# Varying a nanobody against a toxin from Alphaproteobacteria

The target is a toxin from Alphaproteobacteria: MGQFRLTLQAEGDLDRIGAYTLEKWGMDQAIRYLTELDQTFAALAQTTALGKDRTDLRPGLISCSCNRHMIFFRRSGQGDVEILRILHERMDFDRHL

The starting nanobody, numbered sequentially like the target, is: EVQLVESGGGLVQPGGSLTLSCAASGFTFSTAFMAWYRQAPGKKRELVAGILHDYISLYMDSVKGRFTISRDNAKNSVYLQMNSLRAEDTAVYYCAATEVDFSRGGERYYYWGQGTLVTVSS

Folding the sequences together gives this model.
Amino acid sequence: MGQFRLTLQAEGDLDRIGAYTLEKWGMDQAIRYLTELDQTFAALAQTTALGKDRTDLRPGLISCSCNRHMIFFRRSGQGDVEILRILHERMDFDRHL
Amino acid sequence: EVQLVESGGGLVQPGGSLTLSCAASGFTFSTAFMAWYRQAPGKKRELVAGILHDYISLYMDSVKGRFTISRDNAKNSVYLQMNSLRAEDTAVYYCAATEVDFSRGGERYYYWGQGTLVTVSS
């Protein structure tokens, strides 16, 4: 079983999601939304069965949805997960990857 | 069995700094959302800052740039560095933890400390 880490871009994506959700929906919803994302990252690191191949967008890229966001990540040869971006489902993924 | 023990409160002049600490036990600290709330007399308890793991932080607008939340999962501790303190920061500050149990439909469990008083006065 592997570990996960976020790139600086993915951390920025999370900061923006958290700030928006807190402002728009309040603290309880922000906690739930961020916790669901974190739990999804942990799940991705625990199994290779999750995720959709997105080689159509970038070599080795994998995606997984969580609520209104798409998580883009890759796996290392040791099973670790690197979270690259967390983009809103309505965004043009090709432009933002 | 759950304990959240705050320390570091006290009296400080405007413009000064304090560091609050919270030692936690009795729950799975590393996956919990840890937060500081505050309550001034006659006001509702409000979020000051929160942190999930060591990489996701939230701040209320009035403290952004002045306060920094951090955590040390090895020590089961969460911290609030408070700089450039103002009279309106006077409040009882509470350490809080939230667990979300997705195996049970996202049920939330909240734990609270007893609070530590911060007084900012000139």
């Amino acid at each position: 079983m592997g570990q996960f880490r976020l790139t600086l871009q993915a951390e920025g994506d999370l900061d923006r999601i958290g700030a928006y959700t807190l402002e728009k929906w309040g603290m309880d919803q922000a906690i739930r939304y961020l916790t669901e994302l974190d739990q999804t990252f942990a799940a991705l690191a625990q199994t290779t069965a999750l995720g959709k191949d997105r080689t159509d967008l970038r070599p080795g890229l994998i995606s997984c949805s969580c609520n209104r966001h798409m998580i883009f990540f890759r796996r290392s040869g040791q099973g670790d997960v690197e979270i690259l971006r967390i983009l809103h489902e309505r965004m043009d993924f090709d432009r933002h990857l | 069995e759950v304990q959240l023990v705050e320390s570091g409160g006290g009296l400080v002049q405007p413009g000064g700094s304090l560091t609050l600490s919270c030692a936690a036990s009795g729950f799975t600290f590393s996956t919990a959302f840890m937060a500081w709330y505050r309550q001034a007399p006659g006001k509702k308890r409000e979020l000051v800052a929160g942190i999930l793991h060591d990489y996701i932080s939230l701040y209320m607008d009035s403290v952004k740039g002045r306060f920094t939340i951090s955590r040390d999962n090895a020590k089961n501790s969460v911290y609030l560095q408070m700089n450039s303190l103002r009279a309106e920061d006077t409040a009882v500050y509470y350490c809080a933890a939230t667990e979300v149990d997705f195996s049970r439909g996202g049920e939330r469990y909240y734990y609270w400390g007893q609070g530590t008083l911060v007084t900012v006065s000139s």

Every structure and binding effect here is computed, not measured.

1. Is Y55D with F102M a favourable change? The binder's Tyr55, in CDR2, touches target Phe4, Leu6 and Leu14 and hydrogen-bonds to Asp38, while its Phe102, in CDR3, rests on target Thr35, Glu36 and Gln39. No, the pair is predicted to be unfavourable, so the starting design remains the current lead. The variant has no reliable structure. Putting an acid near target Asp38 is a plausible cost, but this round cannot separate the replacements.

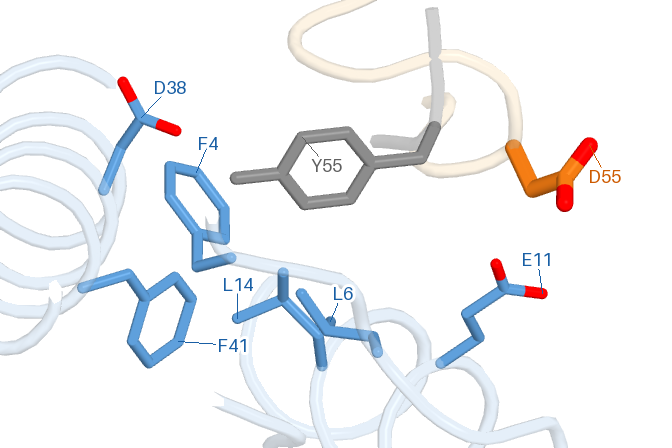
Y55D near target Phe4, Leu6, Leu14 and Asp38, with the old side chain gray, the new one orange and target residues blue. The close-ups each come from a single predicted structure, whose polar contacts are dashed; only those that persist from model to model count as bonds in the text.

2. How does Y55R alone, replacing that same ring beside target Phe4, Leu6 and Asp38, compare with the current lead? It binds worse, the prediction says. Its contacts are uncertain, but a positive charge seems a poor substitute for aromatic packing, even with an acid nearby.

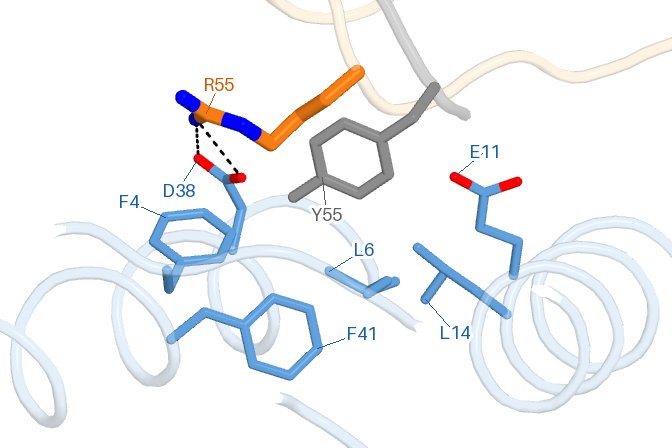
Y55R with target Phe4, Leu6, Leu14 and Asp38.

3. Is F102R, which replaces the ring lying on target Thr35, Glu36 and Gln39, predicted to bind more strongly? No, it appears comparable and is not kept. The arginine cannot be placed with confidence, though the tie suggests that phenylalanine is not essential here.

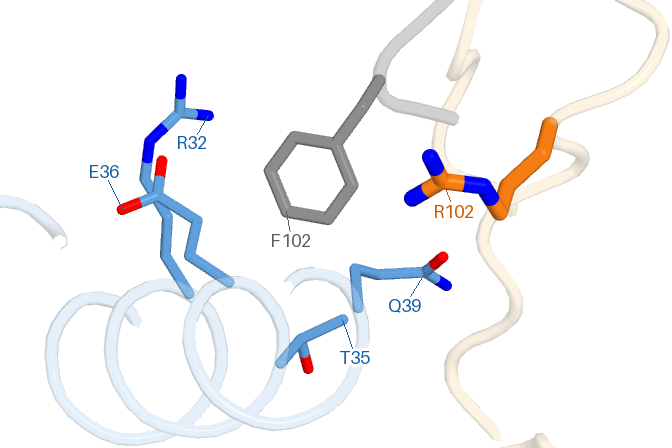
F102R laid onto the earlier design's pose, near target Thr35, Glu36 and Gln39.

4. How would G106E change engagement, given that this CDR3 glycine hydrogen-bonds through its backbone to target Arg32? Modelled engagement is about unchanged, and the current lead stands. The glutamate forms a salt bridge with target Arg32 but sits near the like-charged Glu36, and binder Thr98 and Val100 lose their packing. Gains and costs may cancel.

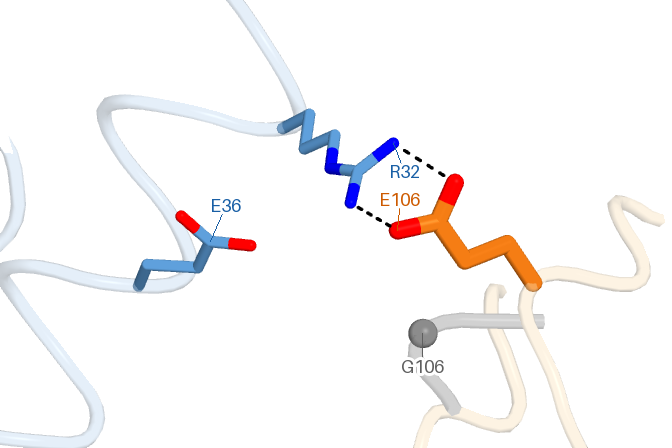
G106E with target Arg32 and Glu36.

5. Is L58S with V100E expected to bind less well than the current lead? Binder Leu58, in CDR2, touches target Gly18 and Leu34, and binder Val100, in CDR3, touches target Thr35. Yes, weaker binding is predicted. No dependable structure emerges, but both replacements turn hydrophobic contact residues polar, and either could be responsible.

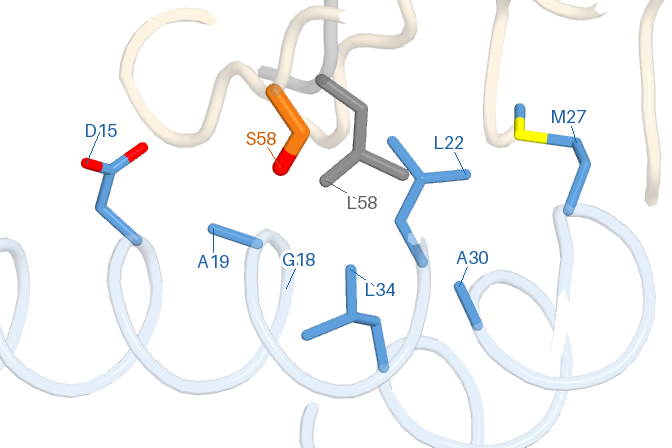
L58S with target Gly18, Leu22, Met27 and Leu34.

6. Is T98F worth making, where the CDR3 threonine meets target Ile31? Not for binding, as little change is expected. The ring still meets Ile31, while binder Tyr55, Phe102 and Gly106 lose contacts with target Phe4, Thr35 and Arg32, respectively. The extra bulk finds no new partner.

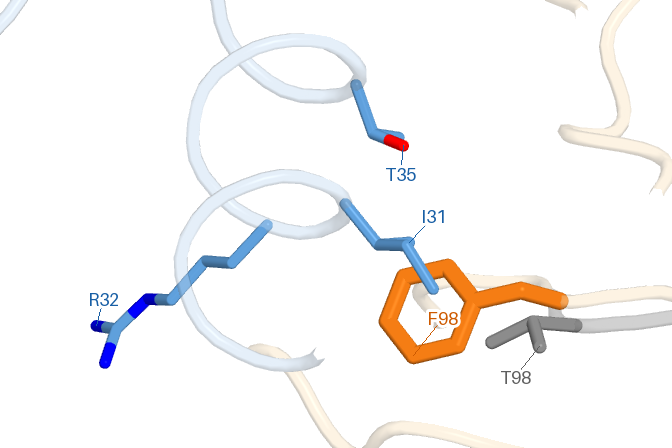
T98F with target Ile31, Arg32 and Thr35.

7. Is H53T favourable, when this CDR2 histidine both leans on and hydrogen-bonds to target Asp38? Yes, it is predicted to be, and the variant becomes the current lead. Threonine only grazes Asp38, and binder Tyr55 now packs against that acid, though some packing by binder Leu52, Tyr55 and Val100 is lost. The contacts do not clearly explain the gain; a smaller neutral residue may ease crowding.

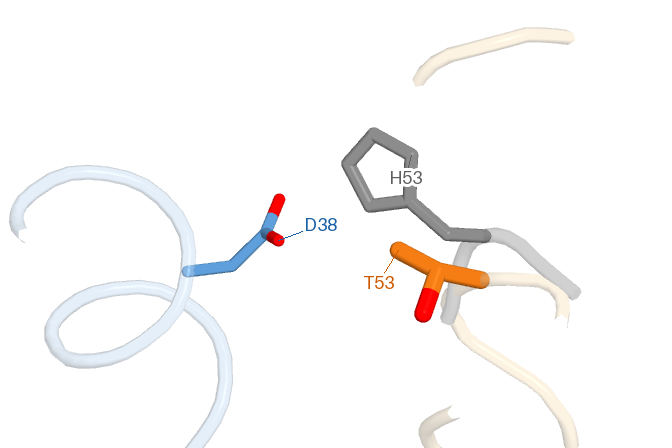
H53T beside target Asp38.

8. Does F33V, which shrinks the CDR1 residue covering target Met27 and Ile31, raise or lower predicted binding? Binding is computed to be worse. Valine keeps Ile31 but falls short of Met27. Binder Leu52 and Leu58 pick up contacts on this hydrophobic patch, apparently without making up for the ring.

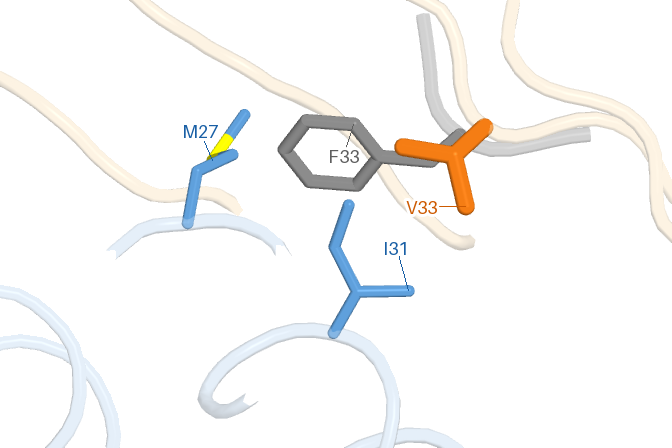
F33V with target Met27 and Ile31.

9. Is S57T, at a CDR2 serine that just brushes target Asp15, predicted to bind more strongly? Yes, it appears to, and it joins H53T in the current lead. The contacts are unchanged and offer no explanation. Perhaps the branched threonine steadies the backbone between binder Ile56 and Leu58.

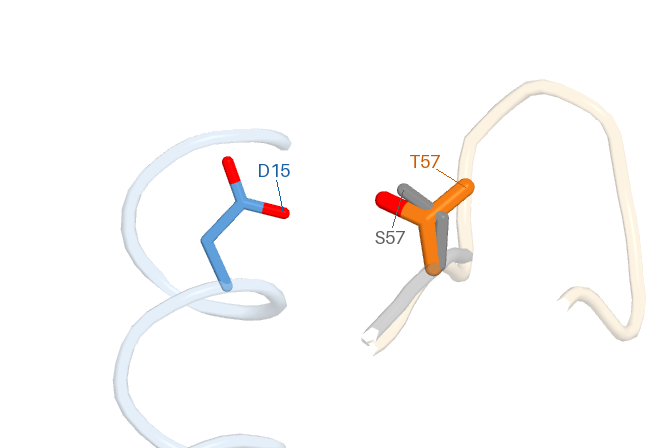
S57T beside target Asp15.

10. How would R108N with Y110T, both in CDR3, change engagement? Binder Arg108 hydrogen-bonds to the backbone of target Asp28, touches Ile31 and lies near the positive Arg32, while binder Tyr110 also hydrogen-bonds to Asp28. The pair greatly strengthens predicted engagement, and both are carried forward. The new Asn108 keeps the backbone bond and now packs against and hydrogen-bonds to target Arg32; Thr110 makes no lasting contact. Binder Leu52, Leu58 and Val100 gain packing too. Trading repulsion for a hydrogen bond is a likely reason, although neither replacement is tested alone.

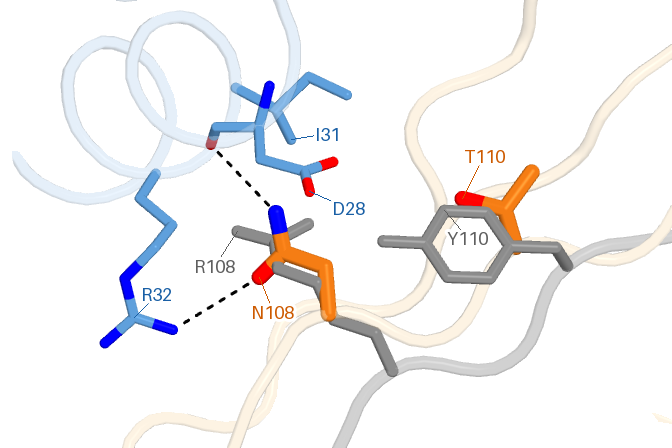
R108N and Y110T with target Asp28, Ile31 and Arg32.

11. Is A35S, at a CDR1 alanine that hardly reaches target Met27, expected to bind less well than the current lead? No, comparable binding is predicted, and the alanine stays. Serine is just as marginal a contact, so its hydroxyl probably has little to act on.

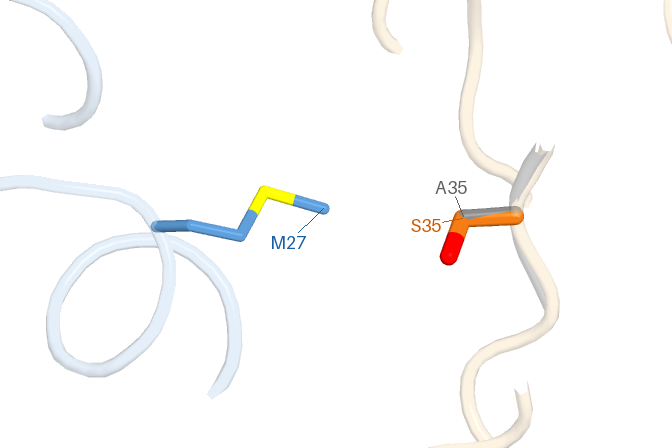
A35S beside target Met27.

12. Is L52R with V100Y worth it? Binder Leu52, in CDR2, sits against target Thr35 and Asp38, and binder Val100 against target Arg32 and Thr35. Probably not, as binding is predicted to fall. Both positions keep their partners, and the arginine adds a salt bridge to target Asp38 and the tyrosine a hydrogen bond to Glu36. However, target Arg32 loses its bond to the backbone of binder Asp101 and its packing with binder Asn108. The larger side chains may disturb more than they add.

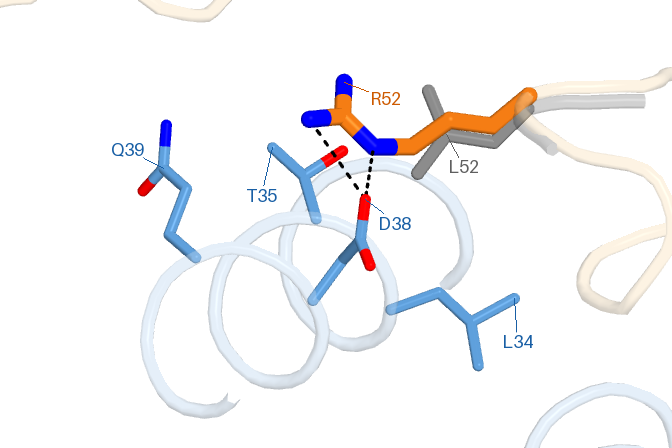
L52R with target Leu34, Thr35, Asp38 and Gln39.

13. Is L52F alone favourable, putting a ring where leucine meets target Thr35 and Asp38? No, it is predicted to be strongly unfavourable. The ring touches the same residues, but binder Tyr55 stops packing against target Asp38, and binder Asp101 again loses its bond to target Arg32. The site seems too tight for more bulk.

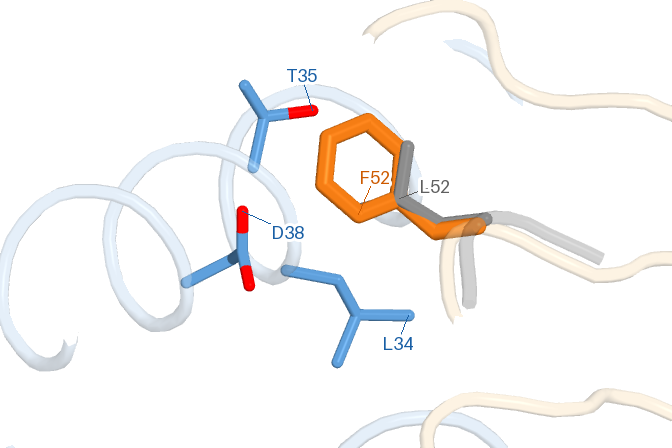
L52F with target Leu34, Thr35 and Asp38.

14. How does the variant with L52Y and I56T fare against the current lead? These replace that same leucine and the CDR2 isoleucine lying against target Leu14, Leu34 and Asp38. Binding is computed to be far worse. There is no trustworthy structure, but the result fits a poor tolerance for rings at binder position 52, and threonine may also give up hydrophobic contact.

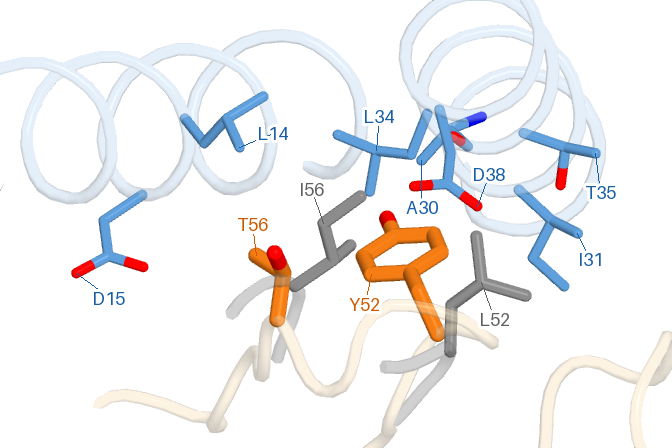
L52Y and I56T laid onto the earlier design's pose, near target Leu14, Leu34, Thr35 and Asp38.

15. Is Y55K predicted to bind more strongly? In the current lead, Tyr55 touches target Phe4, Leu6, Glu11, Asp38 and Phe41 and hydrogen-bonds to Asp38. No, the variant appears weaker in the prediction. Lysine keeps only Leu6 and Glu11, forming a salt bridge with the latter. That charge pair apparently cannot replace the ring's broad fit and hydrogen bond.

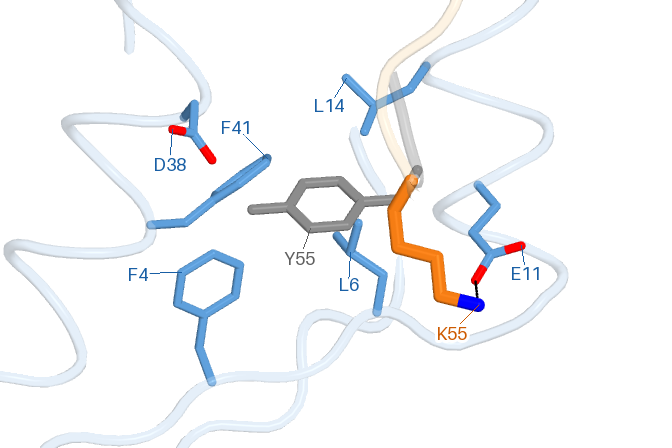
Y55K with target Phe4, Leu6, Glu11, Asp38 and Phe41.

16. How would V100F with F102P change engagement? The valine touches target Arg32 and Thr35, and the original phenylalanine spans Thr35, Glu36 and Gln39. The pair weakens modelled engagement. Binder Phe100 keeps the valine's partners, but proline has no stable contact, and binder Leu52, Asp101 and Asn108 lose interactions. Either the added bulk or proline's rigid backbone could be reshaping CDR3.

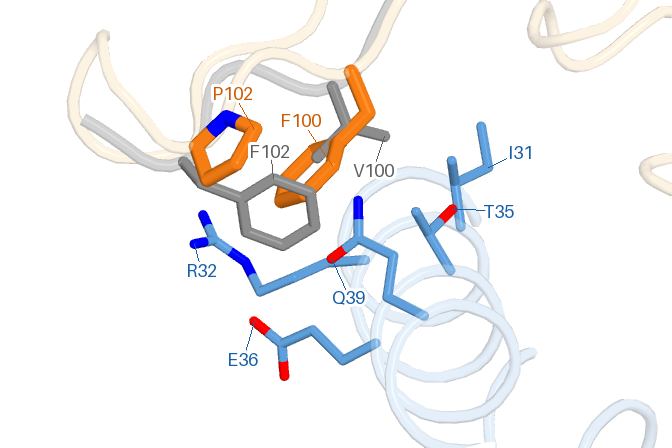
V100F and F102P with target Arg32, Thr35, Glu36 and Gln39.

17. Would I56M with L58M be expected to bind less well than the current lead? Binder Ile56 contacts target Leu14, Leu34 and Asp38, and binder Leu58 contacts target Gly18, Met27 and Leu34. Yes, weaker binding is predicted. The new Met56 additionally reaches target Leu37, but Met58 keeps only target Met27, and binder Leu52 and Tyr55 stop packing against target Asp38. Branched shape may matter here as well as hydrophobicity.

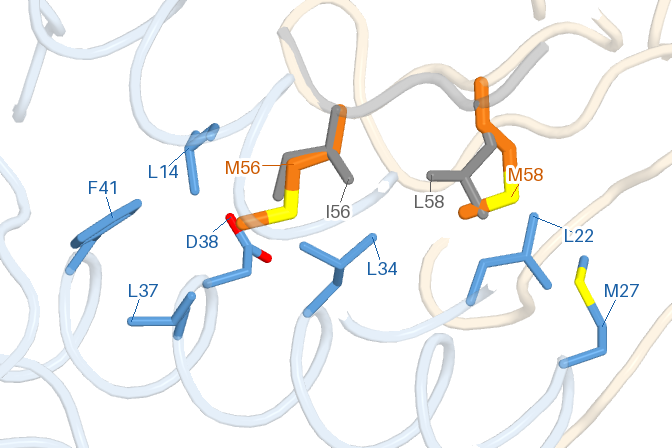
I56M and L58M with target Leu14, Met27, Leu34, Leu37 and Asp38.

18. Is T53D worth making, where the threonine only skims target Asp38? Probably not, since binding is predicted to fall sharply. The aspartate puts a negative charge next to Asp38, and binder Tyr55 loses packing against target Glu11 and Asp38. Repulsion is the likely cause, so even a slight contact can restrict the chemistry allowed.

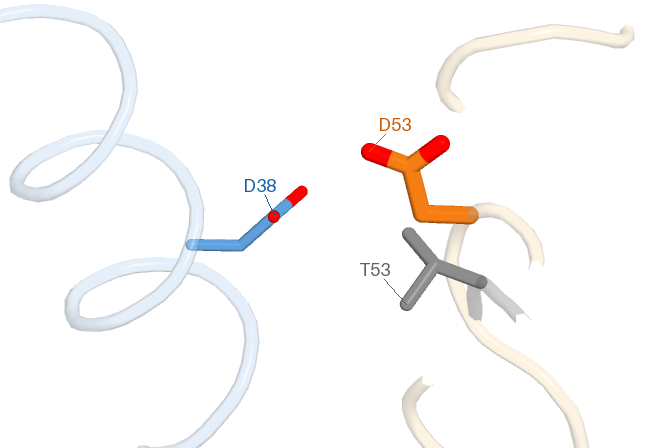
T53D beside target Asp38.

The best design in the series is the one from round 10, which carries H53T, S57T, R108N and Y110T. It is predicted to bind far better than the start, with a confidently modelled interface. Its sequence is: EVQLVESGGGLVQPGGSLTLSCAASGFTFSTAFMAWYRQAPGKKRELVAGILTDYITLYMDSVKGRFTISRDNAKNSVYLQMNSLRAEDTAVYYCAATEVDFSRGGENYTYWGQGTLVTVSS

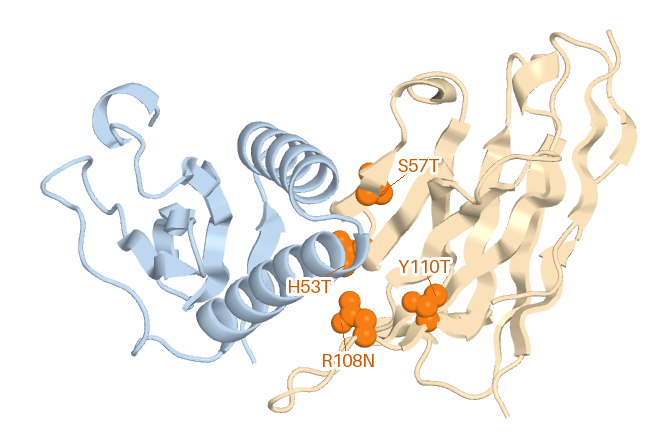
The final complex, with the target pale blue, the binder pale orange and the side chains that differ from the start as orange spheres.

The predictions favour a closely fitted hydrophobic surface against the target's helices. In CDR2, that means tyrosine at 55 to span target Phe4, Leu6 and Phe41 and bond to Asp38, along with leucine at 52. Branched Ile56 and Leu58 also look preferable, though they are changed only in pairs. Binder Phe33 covers target Met27 and Ile31, beside the untested framework Leu47.

At the edges, they favour neutral polar residues: threonine at binder positions 53 and 57, and Asn108 together with Thr110. In CDR3, binder Val100, Asn108 and the backbone of Asp101 gather around target Arg32, while positions 98, 102 and 106 each tolerate a replacement without gain.

They argue against a charged residue at binder position 55, a ring at 52, a smaller residue at 33 and an acid at 53, and probably against a positive charge beside target Arg32. None of the variants that gains a modelled salt bridge is predicted to bind better, so preserving the fit and avoiding like charges seem to matter more than adding opposite ones.